Q: The target is a four-helix bundle protein from Chloroflexota: MPYQDIEESRMYQRAEQIGDTIWNAVMQWKPFAQNSLGEQLTTAADSIGANIAESSGRFTPPDAIRFLYYSRGSIWETRFWLKRAIKRNLISQEFFDAQFAELKTISAELNSYIGYQRTRIAKESSADFDTNEPTNQPSNKPKKVTYATRKRQRH

The starting minibinder has 85 residues: MSELDKFFKGKTDDEIADVLQKLMKALGKVQDALYELYVENWYGDKGDGEKRKAITEAIAFLEKKEDKIQEAMEKALEEMLKAMN

Backbone model:
């Protein structure tokens, strides 16, 4: 069962830590920056781990992949806002480089796990899991935790 | 010079950021389509071999498009990072 011990997952631990690291940096900014760029950056960073955790509660590979996609999208958004932050002199080059390196590591781990789930889809089907499937129905609606955006709606 | 290099040459950081956000939106739409196909492949009727072949070919096609969009997004980010020095 994927991520039954989510707190022991190296991928989740990195995502949790980078969310905290970025939060602590943003808390040092002046209020205007906190409430504008800071809101976007912290939301994106926290969504990386939140979507990994959501995926760990999914029983079937299609459902798990959907939330891993959302997490990967949050990594992209975090990188985008970090670039805006350094350009606006809100973070140091040293901080920027450290977060980009960590995000690269999380992205690699995430891509590896997405690949694993794709392999399951290619080799298996719901019929192979029928006795265990009923708790995770496929859905066209994403959960509330979708993408790290201020608008909260995305398709 | 690759086609991606040619596309980004001469663009401002704001123009590149706009392209990146549009690519992120397009990637999301490709991933939504992949989800629907993954669901159909996972729950679909195994006895319809032609339908299953079409679905797996569509998945492979969209996964390639996903890769291409991500490559463009990586290039856009690289171009934005060059302006930091």
């Amino acid at each position: 069962m994927p991520y039954q011990d989510i707190e022991e997952s190296r991928m989740y631990q990195r995502a949790e830590q980078i969310g905290d690291t970025i939060w602590n940096a943003v808390m040092q900014w002046k209020p205007f920056a906190q409430n504008s760029l800071g809101e976007q950056l912290t939301t994106a960073a926290d969504s990386i781990g939140a979507n990994i955790a959501e995926s760990s509660g999914r029983f079937t590979p299609p459902d798990a992949i959907r939330f891993l996609y959302y997490s990967r999208g949050s990594i992209w958004e975090t990188r985008f806002w970090l670039k805006r932050a350094i350009k606006r002199n809100l973070i140091s080059q040293e901080f920027f480089d450290a977060q980009f390196a960590e995000l690269k590591t999380i992205s690699a781990e995430l891509n590896s796990y997405i690949g694993y789930q794709r392999t399951r889809i290619a080799k298996e089907s719901s019929a192979d899991f029928d006795t265990n499937e009923p708790t995770n129905q496929p859905s066209n609606k994403p959960k509330k935790v979708t993408y790290a955006t201020r608008k909260r709606q995305r398709h | 010079m690759s086609e991606l290099d040619k596309f980004f040459k001469g663009k401002t950081d704001d123009e590149i950021a706009d392209v990146l956000q549009k690519l992120m939106k397009a990637l999301g739409k490709v991933q939504d389509a992949l989800y629907e196909l993954y669901v159909e492949n996972w729950y679909g009727d195994k006895g319809d071999g032609e339908k299953r072949k079409a679905i797996t070919e569509a998945i492979a096609f969209l996964e390639k498009k996903e890769d291409k969009i991500q490559e463009a997004m990586e290039k856009a980010l690289e171009e934005m990072l060059k302006a930091m020095n």

Where do they meet?

A: The binder's second and third helices lie across a mostly helical site. The target offers aromatic Y69, W76 and F80, nonpolar P62 and I121, and basic residues including R72, R79, K83, R84 and R118. All structures and binding changes here come from computation, not measurement.

Q: What does the swap N41L do? Binder N41, in helix 2, rests against target I121.

A: It is predicted to strengthen binding, and this candidate becomes the baseline, the best design so far. Leucine meets target I121 and S125, and probably suits the nonpolar I121 better than an amide does.

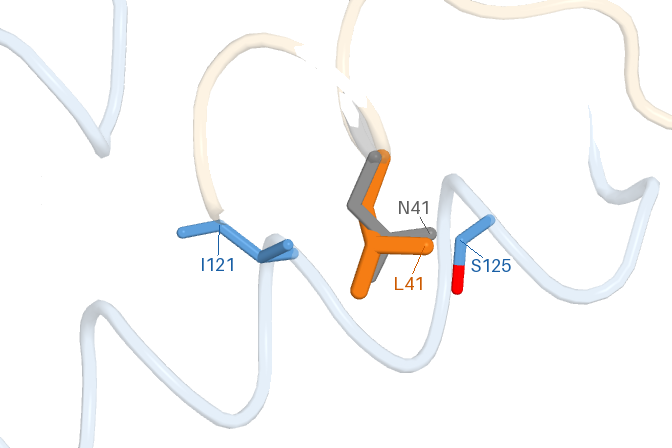
N41L beside target I121 and S125, with the old side chain gray, the new one orange and target residues blue. Each close-up shows one of several predicted models, with close polar atoms joined by dashes; the text counts only contacts that most of the models share.

Q: And E74H? In helix 3, binder E74 touches target W76 and forms a salt bridge with R79.

A: Predicted binding is about the same, so E74 stays. Histidine keeps the contact with target W76 but loses the salt bridge, suggesting that this charge pair is dispensable.

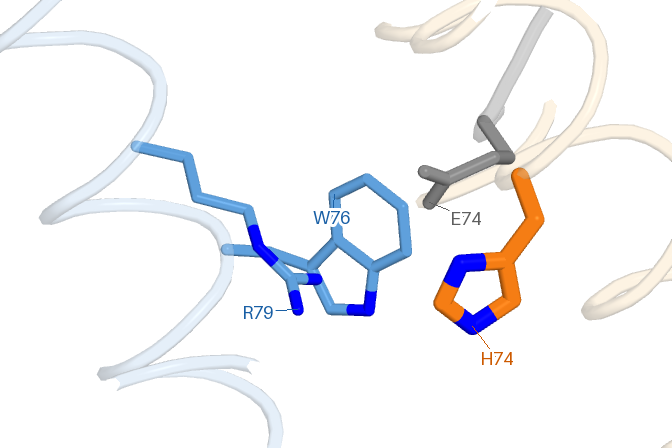
E74H with target W76 and R79.

Q: What about L20F, where the helix 2 leucine only grazes target F80?

A: This swap is predicted to strengthen binding and joins the baseline. Phenylalanine lies against both target W76 and F80, plausibly filling out this aromatic patch. Binder Q70 also gains a hydrogen bond to target W76.

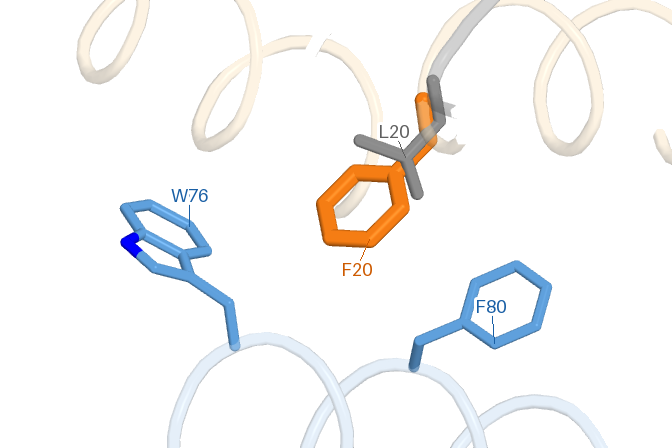
L20F with target W76 and F80.

Q: How do D13F, Q31A and L81Q fare together? Binder D13 forms a salt bridge with target K87, Q31 touches target Y69, and L81 meets target K83 and F96.

A: Together they are predicted to strengthen binding, and all three carry forward. F13 lies along target R84 and K87, A31 still touches target Y69, and Q81 hydrogen-bonds to target K83. The ring may suit the long hydrocarbon stems of the basic residues, but no swap can be credited individually.

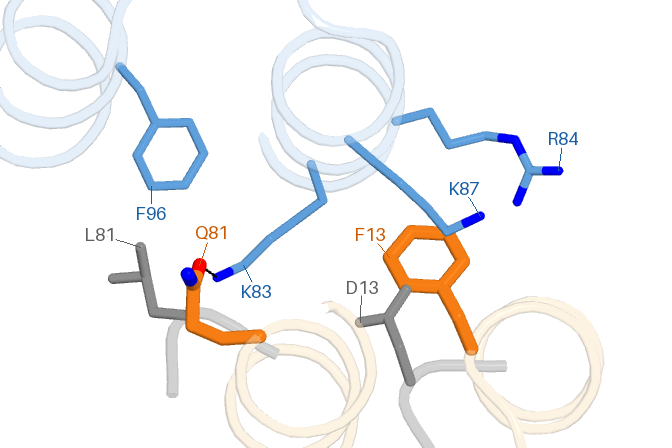
D13F and L81Q with target K83, R84, K87 and F96.

Q: Binder W42, late in helix 2, covers target T60, P61, P62, I121 and E124. What happens with W42Y?

A: Expected binding hardly changes, and the baseline keeps W42. The binder shifts, and tyrosine loses target I121 while retaining the other contacts and hydrogen-bonding to E124. That bond may offset the smaller ring.

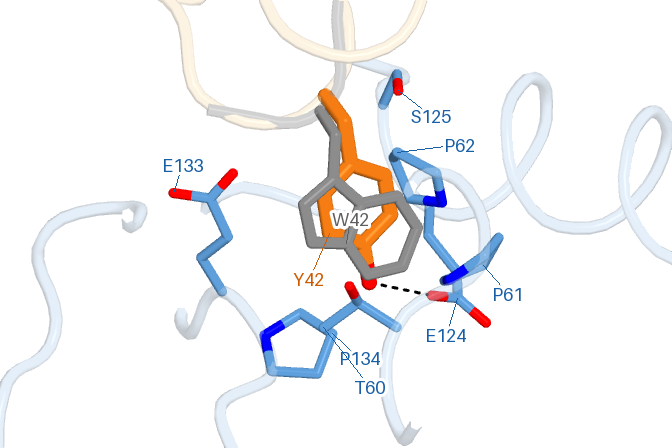
W42Y near target T60, P61, P62 and E124, with the old binder laid onto the new pose.

Q: Its neighbor Y43 just brushes target T60 and D63. What of Y43D?

A: The prediction is essentially level, so Y43 remains. Aspartate finds no lasting partner on the target, consistent with a position that contributes little.

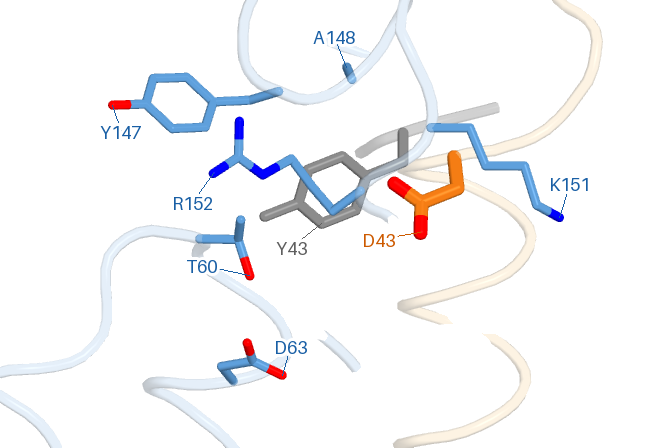
Y43D with target residues including T60 and D63.

Q: And Y35W? This helix 2 tyrosine sits against target P62 and R66.

A: The candidate is predicted to bind much like the baseline and is not kept. Tryptophan retains target R66 and hydrogen-bonds to the backbone of P62. Losses elsewhere, including binder L41's contact with target I121, may cancel any benefit.

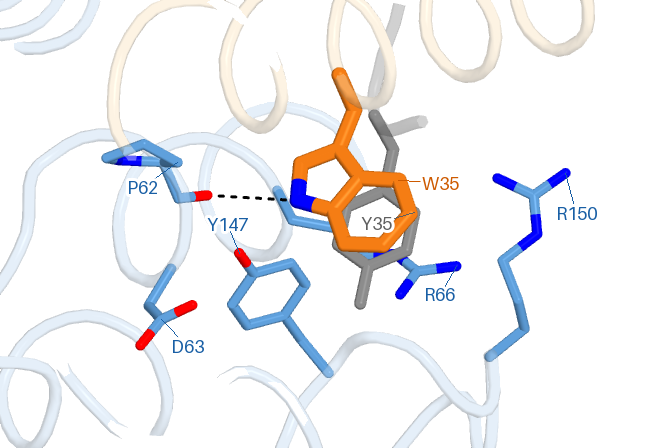
Y35W near target P62, D63 and R66.

Q: Binder G49, in helix 3, has only glancing contact with target F129. What does G49Y do?

A: It leaves predicted binding about where it was, and glycine stays. The ring makes no stable target contact, so the added bulk apparently goes unused.

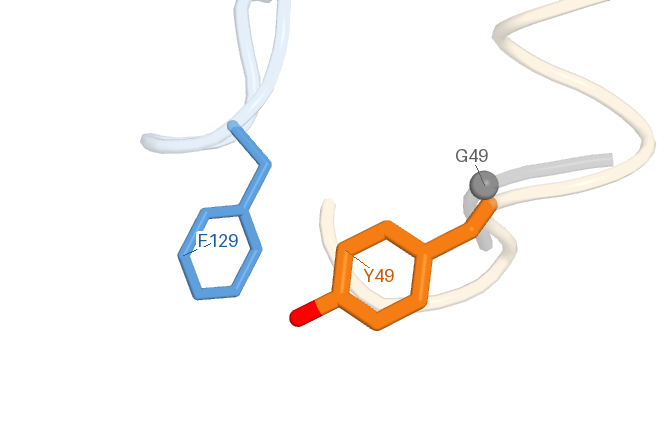
G49Y with target F129.

Q: What about F20R, replacing the ring that lies against target W76 and F80?

A: It is predicted to weaken binding greatly, so F20 is retained. Arginine still touches both target rings and even hydrogen-bonds to the backbone of W76. The likely cost is placing a charge in a nonpolar patch, near the target's already positive R79 and K83.

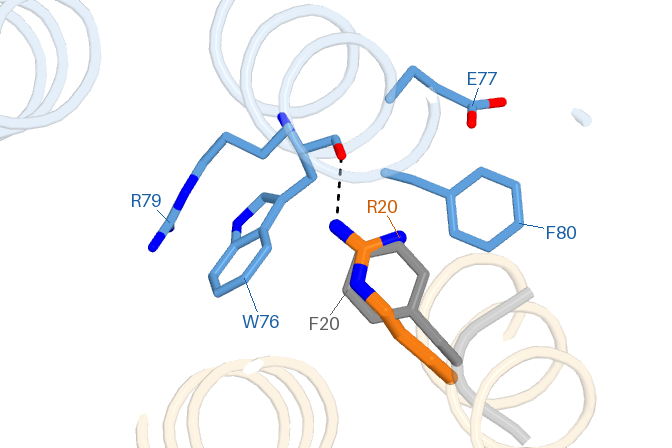
F20R with target W76, E77, R79 and F80.

Q: In helix 3, binder M80 contacts target F80 and K83. How does M80Q fare?

A: No clear change in binding is predicted, and the baseline stands. Glutamine keeps target K83 but lets go of F80, perhaps tolerably because binder F20 also covers that ring.

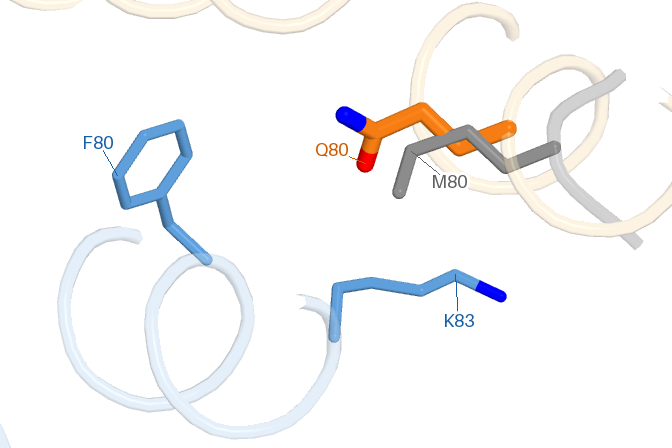
M80Q with target F80 and K83.

Q: Suppose helix 2 takes F20Y, L27Y and Y35T. F20 contacts target W76 and F80, L27 skims target R72 and W76, and Y35 meets target P62 and R66.

A: Modelled binding is comparable, and none is adopted. Y20 keeps both ring contacts and hydrogen-bonds to target W76's backbone. Y27 hydrogen-bonds to target R72 and the backbone of Y69, and T35 to target R66. New hydrogen bonds need not bring a gain, since they often replace bonds to water.

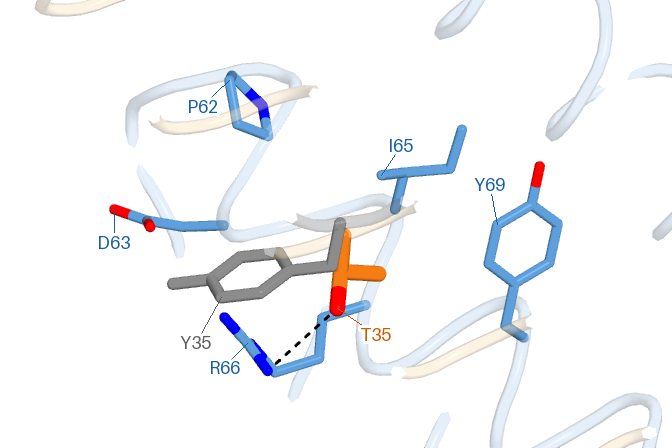
Y35T near target P62, R66 and Y69.

Q: Binder E63, in helix 3, forms a salt bridge with target R118. What follows from E63L?

A: Binding is predicted to hold roughly steady, and E63 stays. The pose shifts, leaving leucine in faint contact with target Y69 and R118. The contacts don't explain why losing the bridge costs so little.

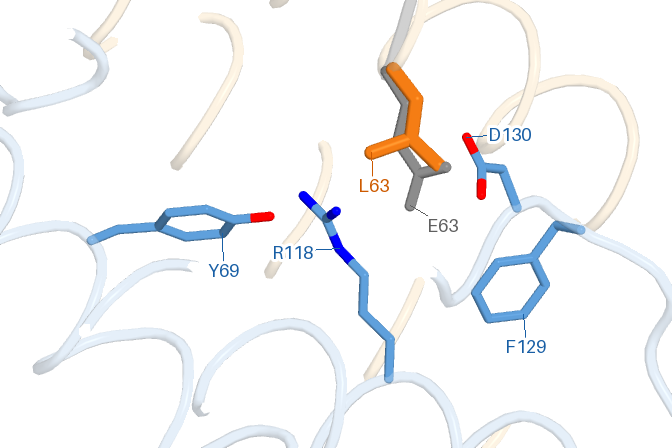
E63L near target Y69 and R118, with the old binder laid onto the new pose.

Q: And E74D, shortening the binder glutamate that touches target W76 and pairs with R79?

A: It makes little predicted difference and is not carried forward. Aspartate preserves both interactions, so the exact length seems unimportant.

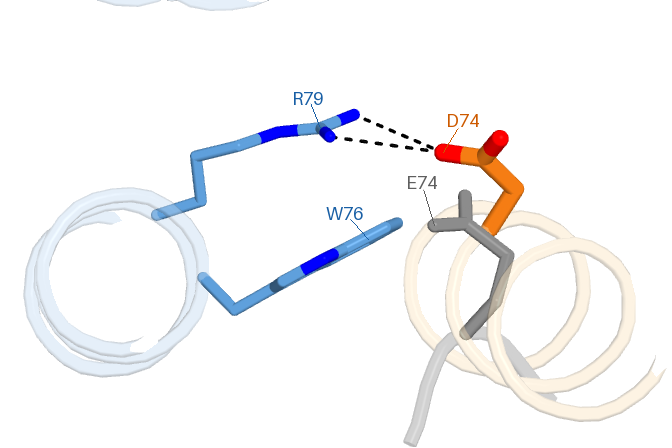
E74D with target W76 and R79.

Q: What about F20L, L34I and W42L together? F20 meets target W76 and F80, L34 touches target Y69, and W42 spans target T60 to P62, I121 and E124.

A: Predicted binding is similar, leaving the baseline in place. In a shifted pose, L20 keeps only target F80, I34 still meets target Y69, and L42 contacts target P62, I121, E124 and S125. Undoing L20F might be expected to hurt. New contacts from binder L27 and Y43 could compensate, but the effects can't be separated.

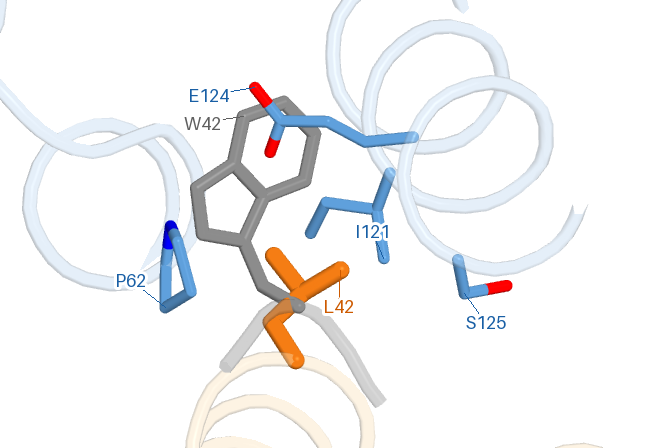
W42L with target P62, I121, E124 and S125, with the old binder laid onto the new pose.

Q: How about F20Y, V39A and M73E? F20 rests on target W76 and F80, V39 grazes target P62, and M73, in helix 3, lies against target W76.

A: This candidate is predicted to weaken binding sharply and is dropped. The pose shifts, Y20 again hydrogen-bonds to target W76's backbone, and A39 remains marginal. E73 touches target W76 and pairs with R79, but binder Q70 loses its contact with target R72 and its hydrogen bond to W76. Since F20Y is tolerated in another combination, a charge against W76 is a plausible cause, though M73E is never tested alone.

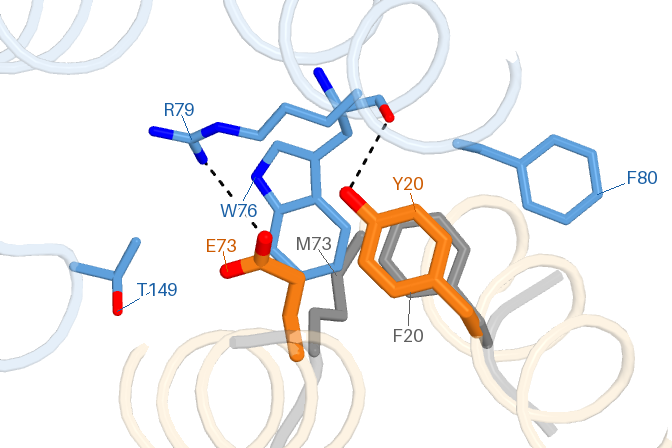
F20Y and M73E near target W76, R79 and F80.

Q: And D14E, Y35V and L41S in helix 2? D14 pairs with target R84, Y35 contacts target P62 and R66, and L41 meets target I121 and S125.

A: The computed outcome is about even, so none is kept. E14 preserves the salt bridge, V35 touches target R66 and Y69, and S41 scarcely reaches the leucine's partners. Binder E66 gains a hydrogen bond to target Y69, but what offsets the loss of leucine is unclear.

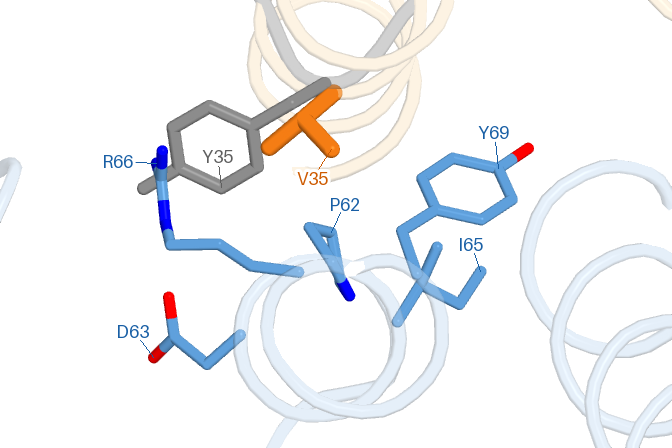
Y35V near target P62, R66 and Y69.

Q: Which candidate ranks best overall?

A: The one carrying D13F, L20F, Q31A, N41L and L81Q: MSELDKFFKGKTFDEIADVFQKLMKALGKVADALYELYVELWYGDKGDGEKRKAITEAIAFLEKKEDKIQEAMEKALEEMQKAMN

It is predicted to bind far more strongly than the start, and its interface is modelled with confidence.

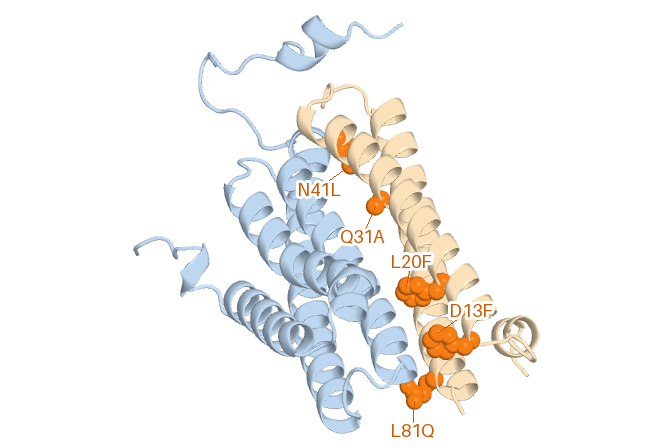
The whole final complex, with the target pale blue, the binder pale orange and side chains that differ from the start as orange spheres.

Q: What does this target want from a binder?

A: The predictions favor uncharged, largely nonpolar cover over target W76 and F80, supplied by binder F20 with M24, M73 and L77. They also favor leucine at binder position 41, against target I121. Both F20 and L41 help as single swaps, although some combinations do about as well without them. Binder F13, A31 and Q81 are supported only as a group.

In the best model, binder Y38 hydrogen-bonds to target Y69 and R118, while acidic D14, E63, E66 and E74 pair with target arginines. The bridges from E63 and E74 each appear dispensable. Binder positions 35, 42, 43 and 80 tolerate the alternatives tried, and bulk at 49 adds nothing evident. Above all, the predictions argue against charge on the aromatic patch: arginine at binder position 20 and, less certainly, glutamate at 73, even when these form a new hydrogen bond or salt bridge.